The target is a bacterial SCP orthologue domain-containing protein from Actinomycetes. Its binding site combines a proline-rich turn, the neighbouring strands and one face of a helix, with several arginines around them.

Target sequence: MRDAVRVLLGALADLAPGRSVEVRVPPYGAIQCVAGPRHTRGTPPNVIETDPRTWIDLATGRSSWADAVNSGRVRASGNRADLTPYLPLAGRTPTAGAAGEA

The starting design, a 93-residue minibinder: GVKNFSKEEKKILKKIIKPMYEANLLNKGKYDAYSIDKDFFKQSMRYWKRELKKEGISSKSIKKIVDYMEDFYEKYKDGFSKKDFEASLKELN

The two are predicted to dock like this:
């Protein structure tokens, strides 16, 4: 459980490097990801929080983002707190160092 | 004191403490490298309470573990070094 959560959080950070969204998977880790404006004082932060089992299921494609949010297994706060473009992580091309192609 | 904890309860405490230290290393760019984020700690303990109940750990044992970890958080919230981590695991042996 622990190692899978941490590896998959690292993969998300590599796939979508940035500081605009925080993804929290207590007790095992949290990262920042996704390009865009960093959180500034006076605006709501973009935070995604979920449990380790749900995180692994999302990252591996066993659950959809929509189902996890609708069932309350994911708490997403802020306008940019949506990981749909990056899930599942398997088979995705990392955006780090490749952003110049678009 | 840790003398009142069973071998199983001490194993559970190690299982809780190790990821907490490792999560701080993963988040170093966001958090103070040695501090323990209050919200992350609270959500981590909610996770562990649920998992321990599912594993059939008694309510008495869960309360002992939670109380120990709350004191642990208060002791280390502003500084939790590698040396502190190693000492905390050693105390549970």
């Amino acid at each position: 459980m622990r190692d899978a959560v941490r590896v998959l959080l690292g993969a998300l950070a590599d796939l979508a490097p940035g500081r605009s969204v925080e993804v929290r998977v207590p007790p095992y880790g949290a990262i920042q990801c996704v390009a865009g404006p960093r959180h500034t004082r006076g605006t709501p932060p973009n935070v995604i929080e979920t449990d380790p089992r749900t995180w692994i299921d999302l990252a591996t494609g066993r659950s959809s983002w929509a189902d996890a949010v609708n069932s309350g297994r994911v708490r997403a706060s802020g306008n940019r707190a949506d990981l749909t473009p990056y899930l599942p992580l398997a088979g995705r091309t990392p955006t780090a160092g490749a952003a110049g192609e678009a | 004191g840790v003398k009142n904890f069973s071998k199983e309860e001490k194993k559970i405490l190690k299982k809780i403490i190790k990821p907490m230290y490792e999560a701080n290393l993963l988040n170093k760019g966001k958090y103070d490298a040695y501090s323990i984020d209050k919200d992350f700690f609270k959500q981590s303990m909610r996770y562990w309470k649920r998992e321990l109940k599912k594993e059939g750990i008694s309510s008495k044992s869960i309360k002992k573990i939670v109380d120990y970890m709350e004191d642990f958080y208060e002791k280390y919230k502003d500084g939790f070094s590698k040396k502190d981590f190693e000492a905390s695991l050693k105390e549970l042996n």

Every structure and binding outcome here comes from computation rather than measurement. Each mutant is made from the best design so far and compared with it, and its changes carry forward only if it does better.

## Mutant 1

Is predicted binding diminished in E22K+D39N+F40M+E51D?

Yes, greatly. In the starting binder, E22 forms a salt bridge with target R2, and F40 rests on target P26, P27 and G29. Binder D39 only grazes target R24, and E51 has no stable partner. The mutant cannot be placed reliably. Reversing a charge beside an arginine and removing an aromatic ring are both plausible causes.

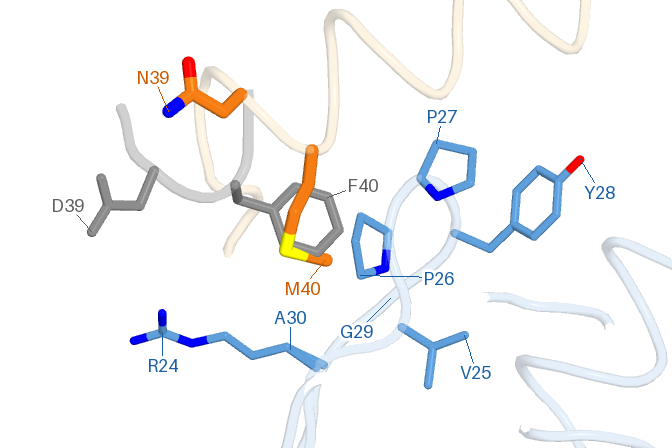
F40M and D39N near target R24, P26, P27 and G29, with old side chains in gray, new ones in orange and target residues in blue. Only one of the repeated predictions is pictured each time, with dashes for its possible hydrogen bonds; the text follows the consensus of the predictions, so the two can differ.

## Mutant 2

Does Y31D+F40R gain or lose predicted affinity?

It loses a great deal. Binder Y31 has no lasting contact to give up, but F40 covers the target's P26–P27 turn, a nonpolar surface ill suited to arginine. That makes F40R the likelier culprit, though the mutant has no dependable pose to inspect.

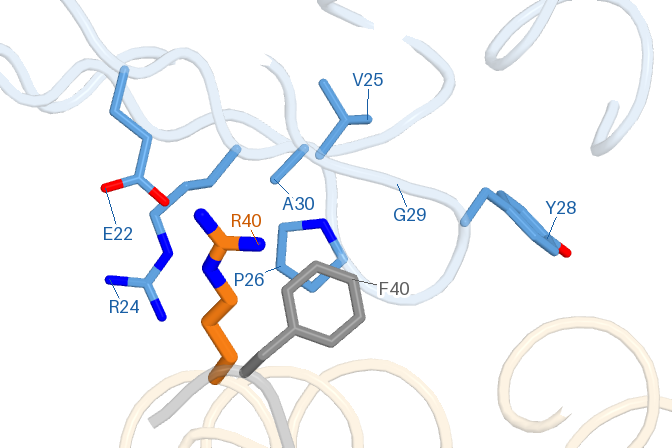
F40R, overlaid on the earlier design's pose, near target R24, P26 and G29.

## Mutant 3

Is P19V+K30Y a gain, a loss or neutral for modelled binding?

A gain. Binder P19 touches target Y28, whereas V19 also reaches P27. Binder Y30 trades the lysine's contact with target Q32 for A13 and I31, nonpolar partners that suit a ring. Binder E22, A23 and L26 gain packing too, although D37 loses its salt bridge to target R24. A closer fit along the binder's first helix probably helps, and both changes are kept.

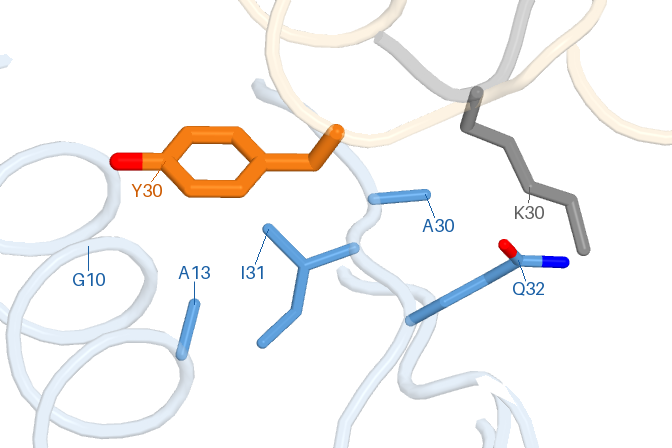
K30Y near target A13, I31 and Q32, with the old binder overlaid on the new pose.

## Mutant 4

Does V19E+Y31D cost us anything in predicted binding?

No, it roughly holds. Binder E19 gives up valine's contact with target P27, keeps Y28 and forms salt bridges with R2 and R6. Binder D31 pairs with target R19 and R38, replacing tyrosine's contacts with E22, A30, I31 and Q32. Meanwhile, binder E22 loses target R2. The gains and losses appear to cancel.

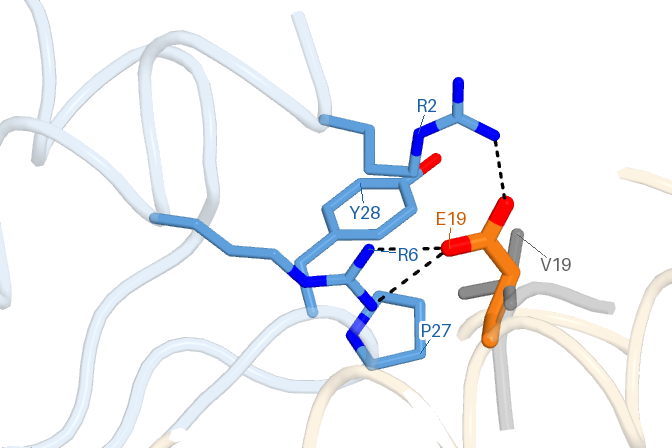
V19E beside target R2, R6, P27 and Y28.

## Mutant 5

Does V19F+R46L raise computed binding?

It doesn't; the prediction is about flat. Binder F19 reaches target R2 instead of P27 while keeping Y28. Removing binder R46 sacrifices a salt bridge with target E49 but also takes a positive charge away from target R75. Each may be an even trade.

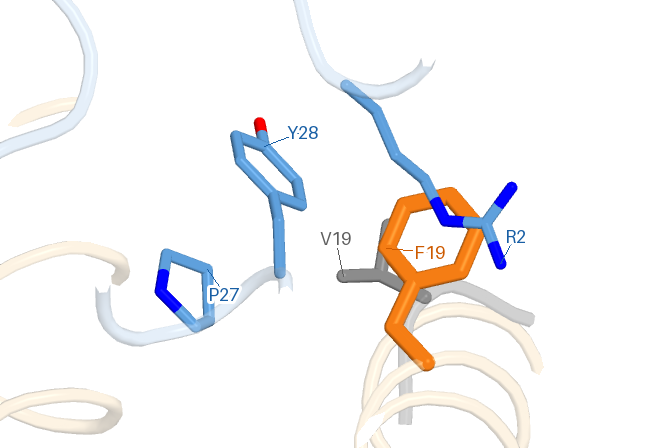
V19F beside target R2, P27 and Y28.

## Mutant 6

What does Y34K+Q43R do to predicted binding?

It strengthens it. Binder R43 keeps glutamine's packing against target P26 and E49 and adds a salt bridge to E49, despite nearby target R75. Binder D39 now pairs with target R24, while position 34 has no stable contact before or after. Charge pairing may help, but no single contact can take the credit. Both changes carry forward.

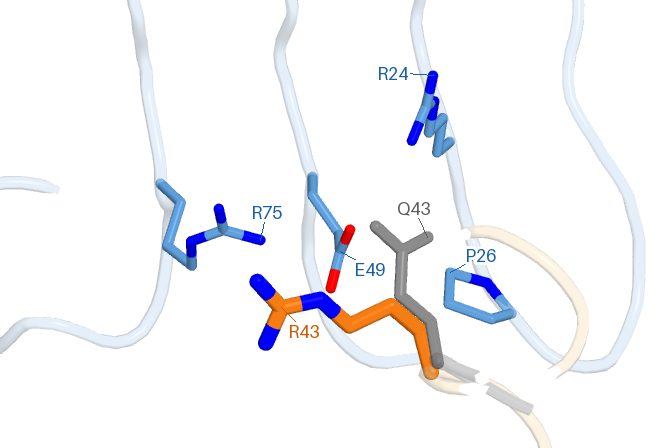
Q43R among target R24, P26, E49 and R75.

## Mutant 7

Is modelled binding diminished in V19I+E22L?

Yes, it is. Binder I19 covers target P27 and Y28 just as valine does. Binder L22, however, merely brushes target R6, where glutamate forms salt bridges with R2 and R6. Leaving those arginines without an acidic partner is the likely cost.

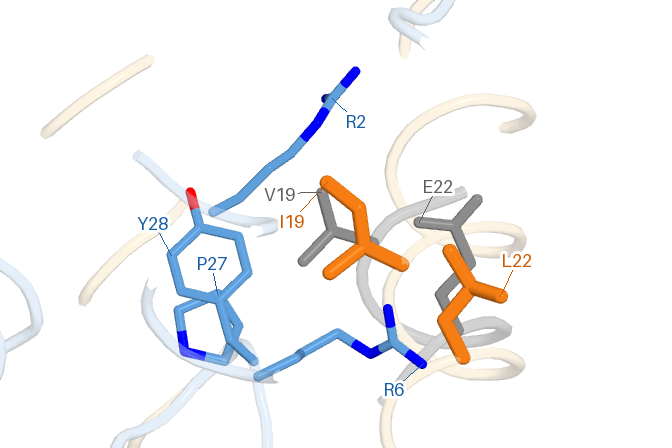
V19I and E22L beside target R2, R6, P27 and Y28.

## Mutant 8

Does E22R+N27D+D39E+R50L gain or lose computed affinity?

It loses heavily. Binder R22 faces target R2 and R6 with a like charge, presumably turning attraction into repulsion. Binder D27 loses asparagine's hydrogen bond to the backbone of target A30, and E39 loses aspartate's salt bridge to target R24. Position 50 has no regular partner either way.

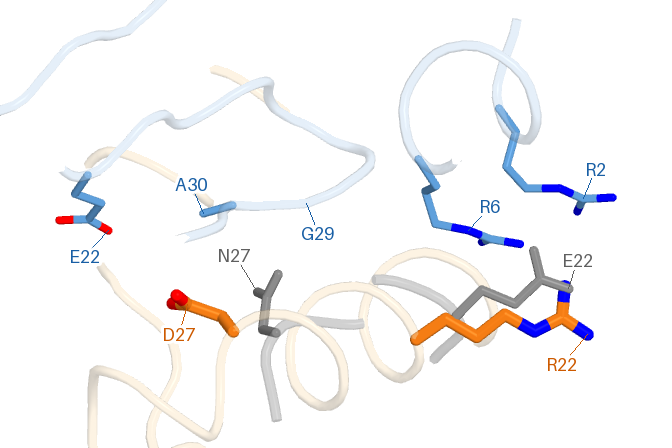
E22R and N27D near target R2, R6 and A30.

## Mutant 9

Would you label D37N+D39I+F40R+R43F a gain, a loss or neutral for predicted binding?

A large loss. The binder sits differently: R40 hydrogen-bonds to the backbone of target L89, F43 lies against target A11 and D14, and N37 and I39 hold nothing. Removing the ring from the target's proline turn, along with the salt bridges to its R24 and E49, probably unseats the binder's second helix.

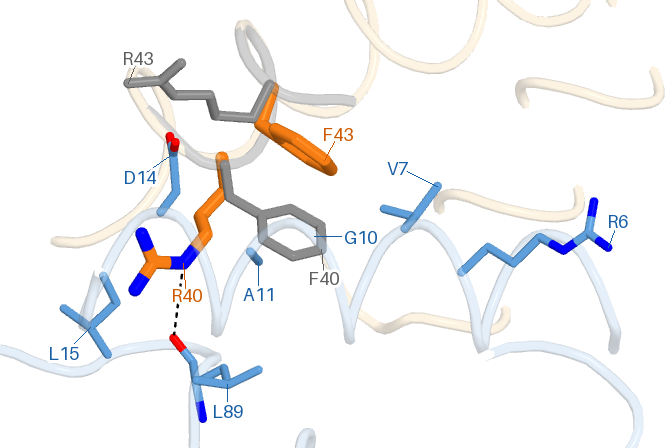
F40R and R43F near target A11, D14 and L89, with the old binder overlaid on the new pose.

## Mutant 10

Does D32H+W48L cost us any modelled binding?

Yes, a great deal. Binder D32 has no persistent contact, while W48 rests on target P27. Aromatic faces stack well against proline, so losing tryptophan is the likelier cause, though no reliable pose emerges to confirm it.

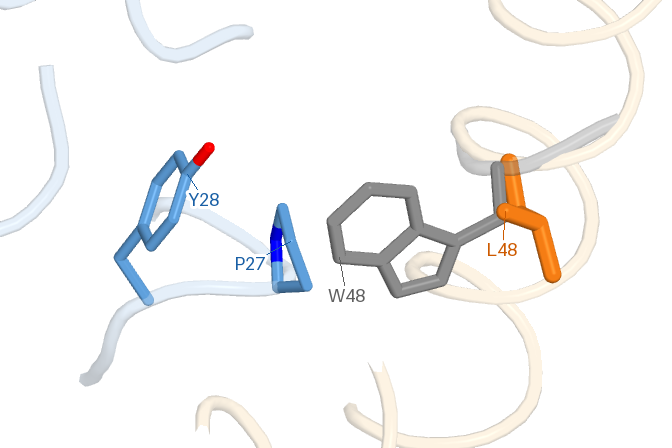
W48L, overlaid on the earlier design's pose, beside target P27 and Y28.

## Mutant 11

Does L26F+Y31L+D32E+I36M raise predicted binding?

It does. Binder F26 keeps target R6 and G29 and adds the hydrophobic L9 and I31. Binder L31 gives up tyrosine's hydrogen bond to target E22 but extends its packing to A30 and I31. Binder E32, longer than aspartate, reaches target R19 and R38 to form salt bridges, while M36 stays unengaged. Broader nonpolar packing plausibly contributes, and all four changes are kept.

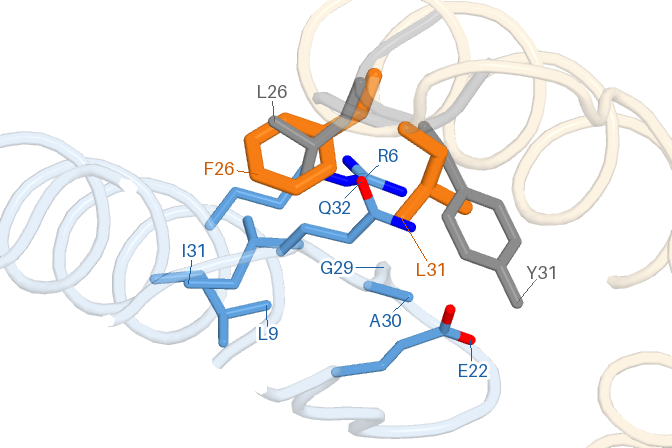
L26F and Y31L against target R6, L9, E22, A30 and I31.

## Mutant 12

What does R43L+E91A do to computed binding?

Nothing notable. Binder L43 still lies against target P26 and E49, shedding both the salt bridge to E49 and the like charge near R75. Binder position 91 makes no lasting contact. This suggests that position 43 can do without a charge.

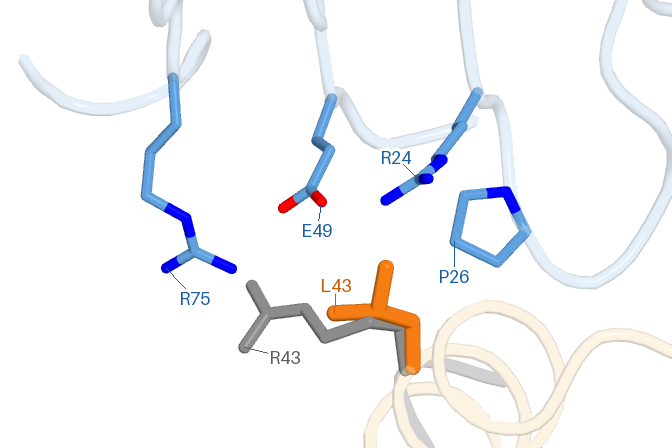
R43L among target P26, E49 and R75.

## Mutant 13

Is predicted binding diminished in A23F+N27W?

Yes, it drops. Binder F23 touches target G29 and A30 instead of Y28. Binder W27 spreads onto target R6, L9 and I31, and its hydrogen bond moves from the backbone of A30 to that of Y28. Binder F26 loses target L9, G29 and I31, so the new rings seem to displace one that already fits.

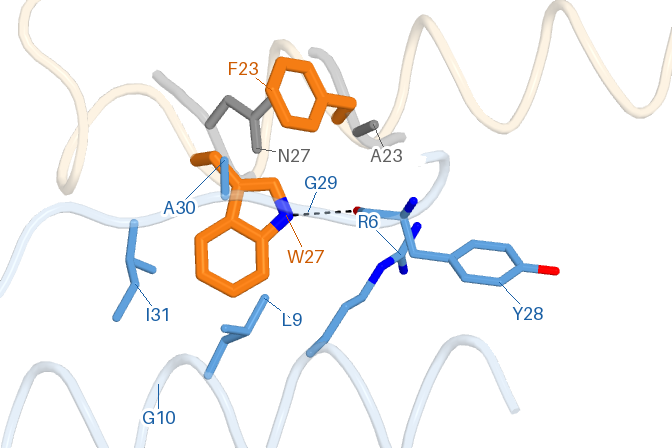
N27W and A23F near target L9, Y28, G29, A30 and I31.

## Mutant 14

Does R43L+Y47W gain or lose modelled affinity?

Neither; it is about unchanged. Binder L43 again preserves packing on target P26 and E49. Binder W47 loses tyrosine's hydrogen bond to target Y28 but still covers P27 and P52, suggesting that the ring matters more than the hydroxyl.

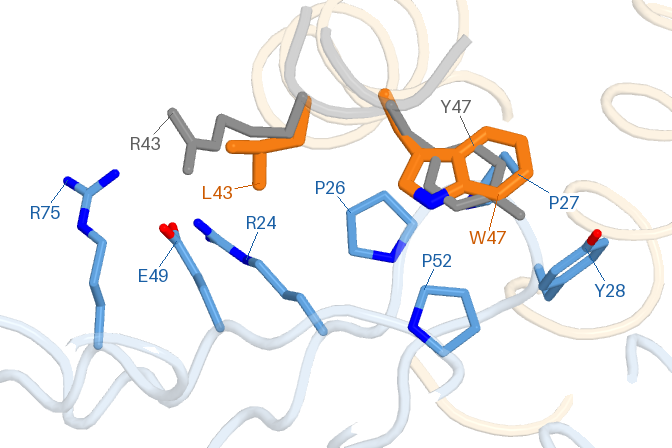
Y47W and R43L near target P26, P27, Y28, E49 and P52.

## Mutant 15

Is F26Y+N27D+E32N+K34M a gain, a loss or neutral for computed binding?

A loss. Binder positions 26, 27 and 32 all let go of the target, and M34's new contacts with target R24 and A30 do not compensate. Tyrosine's hydroxyl may be unwelcome beside target L9 and I31, and aspartate cannot donate a hydrogen bond as asparagine can, but these effects cannot be separated here.

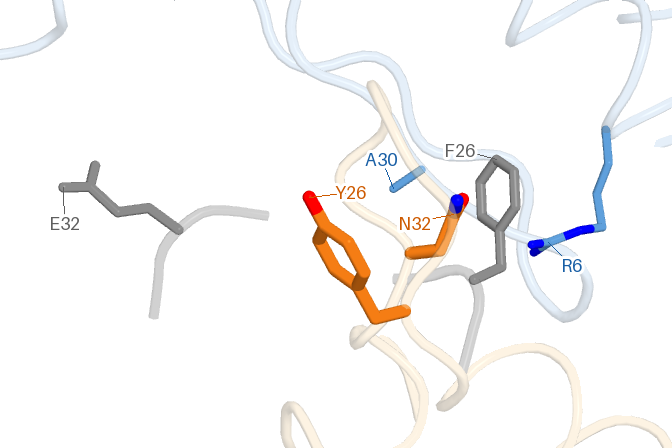
F26Y and E32N with target R6 and A30, the old binder overlaid on the new pose.

## Mutant 16

Does Y30W+E32H cost us anything in predicted binding?

No appreciable cost. Binder W30 covers target G10, A13 and I31 as tyrosine does. Binder H32 still touches target R19 but lacks the salt bridges to R19 and R38, which therefore look dispensable, at least alongside W30.

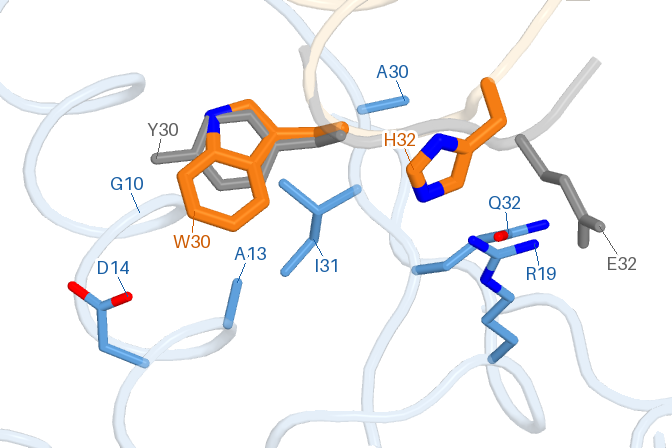
Y30W and E32H near target G10, A13, R19 and I31.

## Mutant 17

Does F26L+S44N raise modelled binding?

It doesn't; it lowers it sharply. Binder L26 keeps target R6 and L9 but loses G29 and I31. Binder N44 touches target P27 as serine does, yet binder F40 loses that proline and binder E22 loses its salt bridge to target R6. Earlier designs tolerate L26, so crowding by the larger N44 may share the blame.

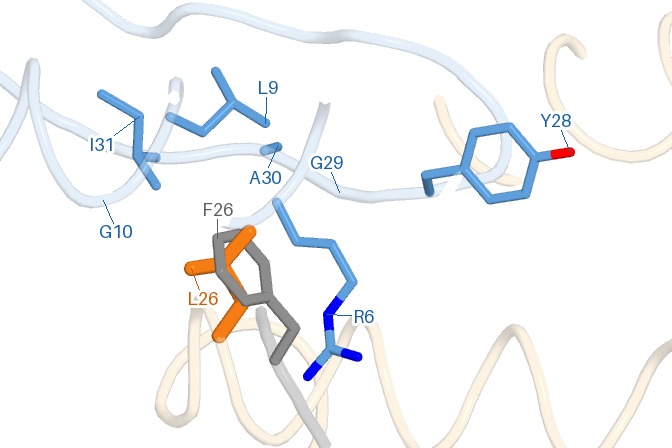
F26L against target R6, L9, G29 and I31.

## Mutant 18

What does D39E+Y47N do to predicted binding?

It weakens it. Binder N47 hydrogen-bonds to the backbone of target P26 but gives up tyrosine's contacts with P27, Y28 and P52. Binder E39 keeps its charge yet only skims target R24. Either the missing ring or the lost salt bridge could be responsible.

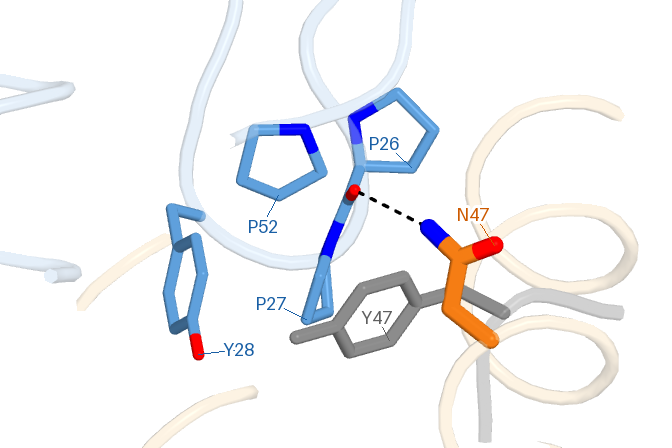
Y47N near target P26, P27, Y28 and P52.

## What the target wants

The best design overall is mutant 11, which carries P19V+L26F+K30Y+Y31L+D32E+Y34K+I36M+Q43R. It is predicted to bind far better than the start, with a confidently modelled interface.

Final sequence: GVKNFSKEEKKILKKIIKVMYEANLFNKGYLEAKSMDKDFFKRSMRYWKRELKKEGISSKSIKKIVDYMEDFYEKYKDGFSKKDFEASLKELN

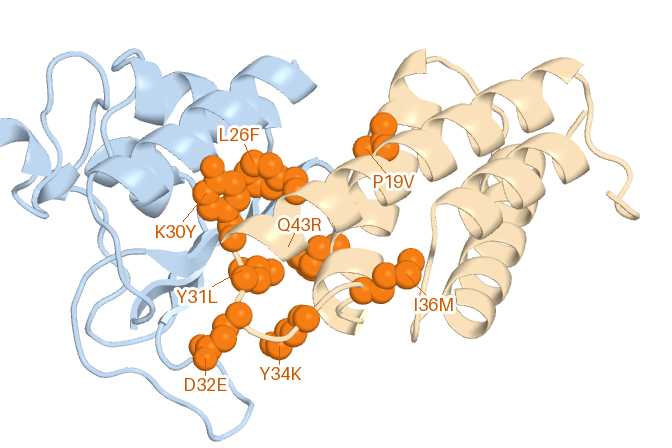
The final complex, with the target in pale blue, the binder in pale orange and side chains that differ from the start as orange spheres.

The predictions favor aromatic rings at binder positions 40, 47 and 48 around the target's P26–P27 turn, with a small serine at 44. They also favor binder F26 against target L9 and I31, tyrosine or tryptophan at 30 over target G10 and A13, and binder L31 along the target's strands.

The preferred polar contacts are binder E22 with target R2 and R6, binder N27 with the backbone of target A30, and binder D39 with target R24. Binder positions 19, 32 and 43 accept more variety, and extra salt bridges do not reliably improve predicted binding.

Because every mutant combines changes, these preferences remain inferences. They argue against a positive or nonpolar residue at binder position 22, aspartate at 27, bulky rings at 23 and 27 together, and stripping the aromatic cover from the target's prolines.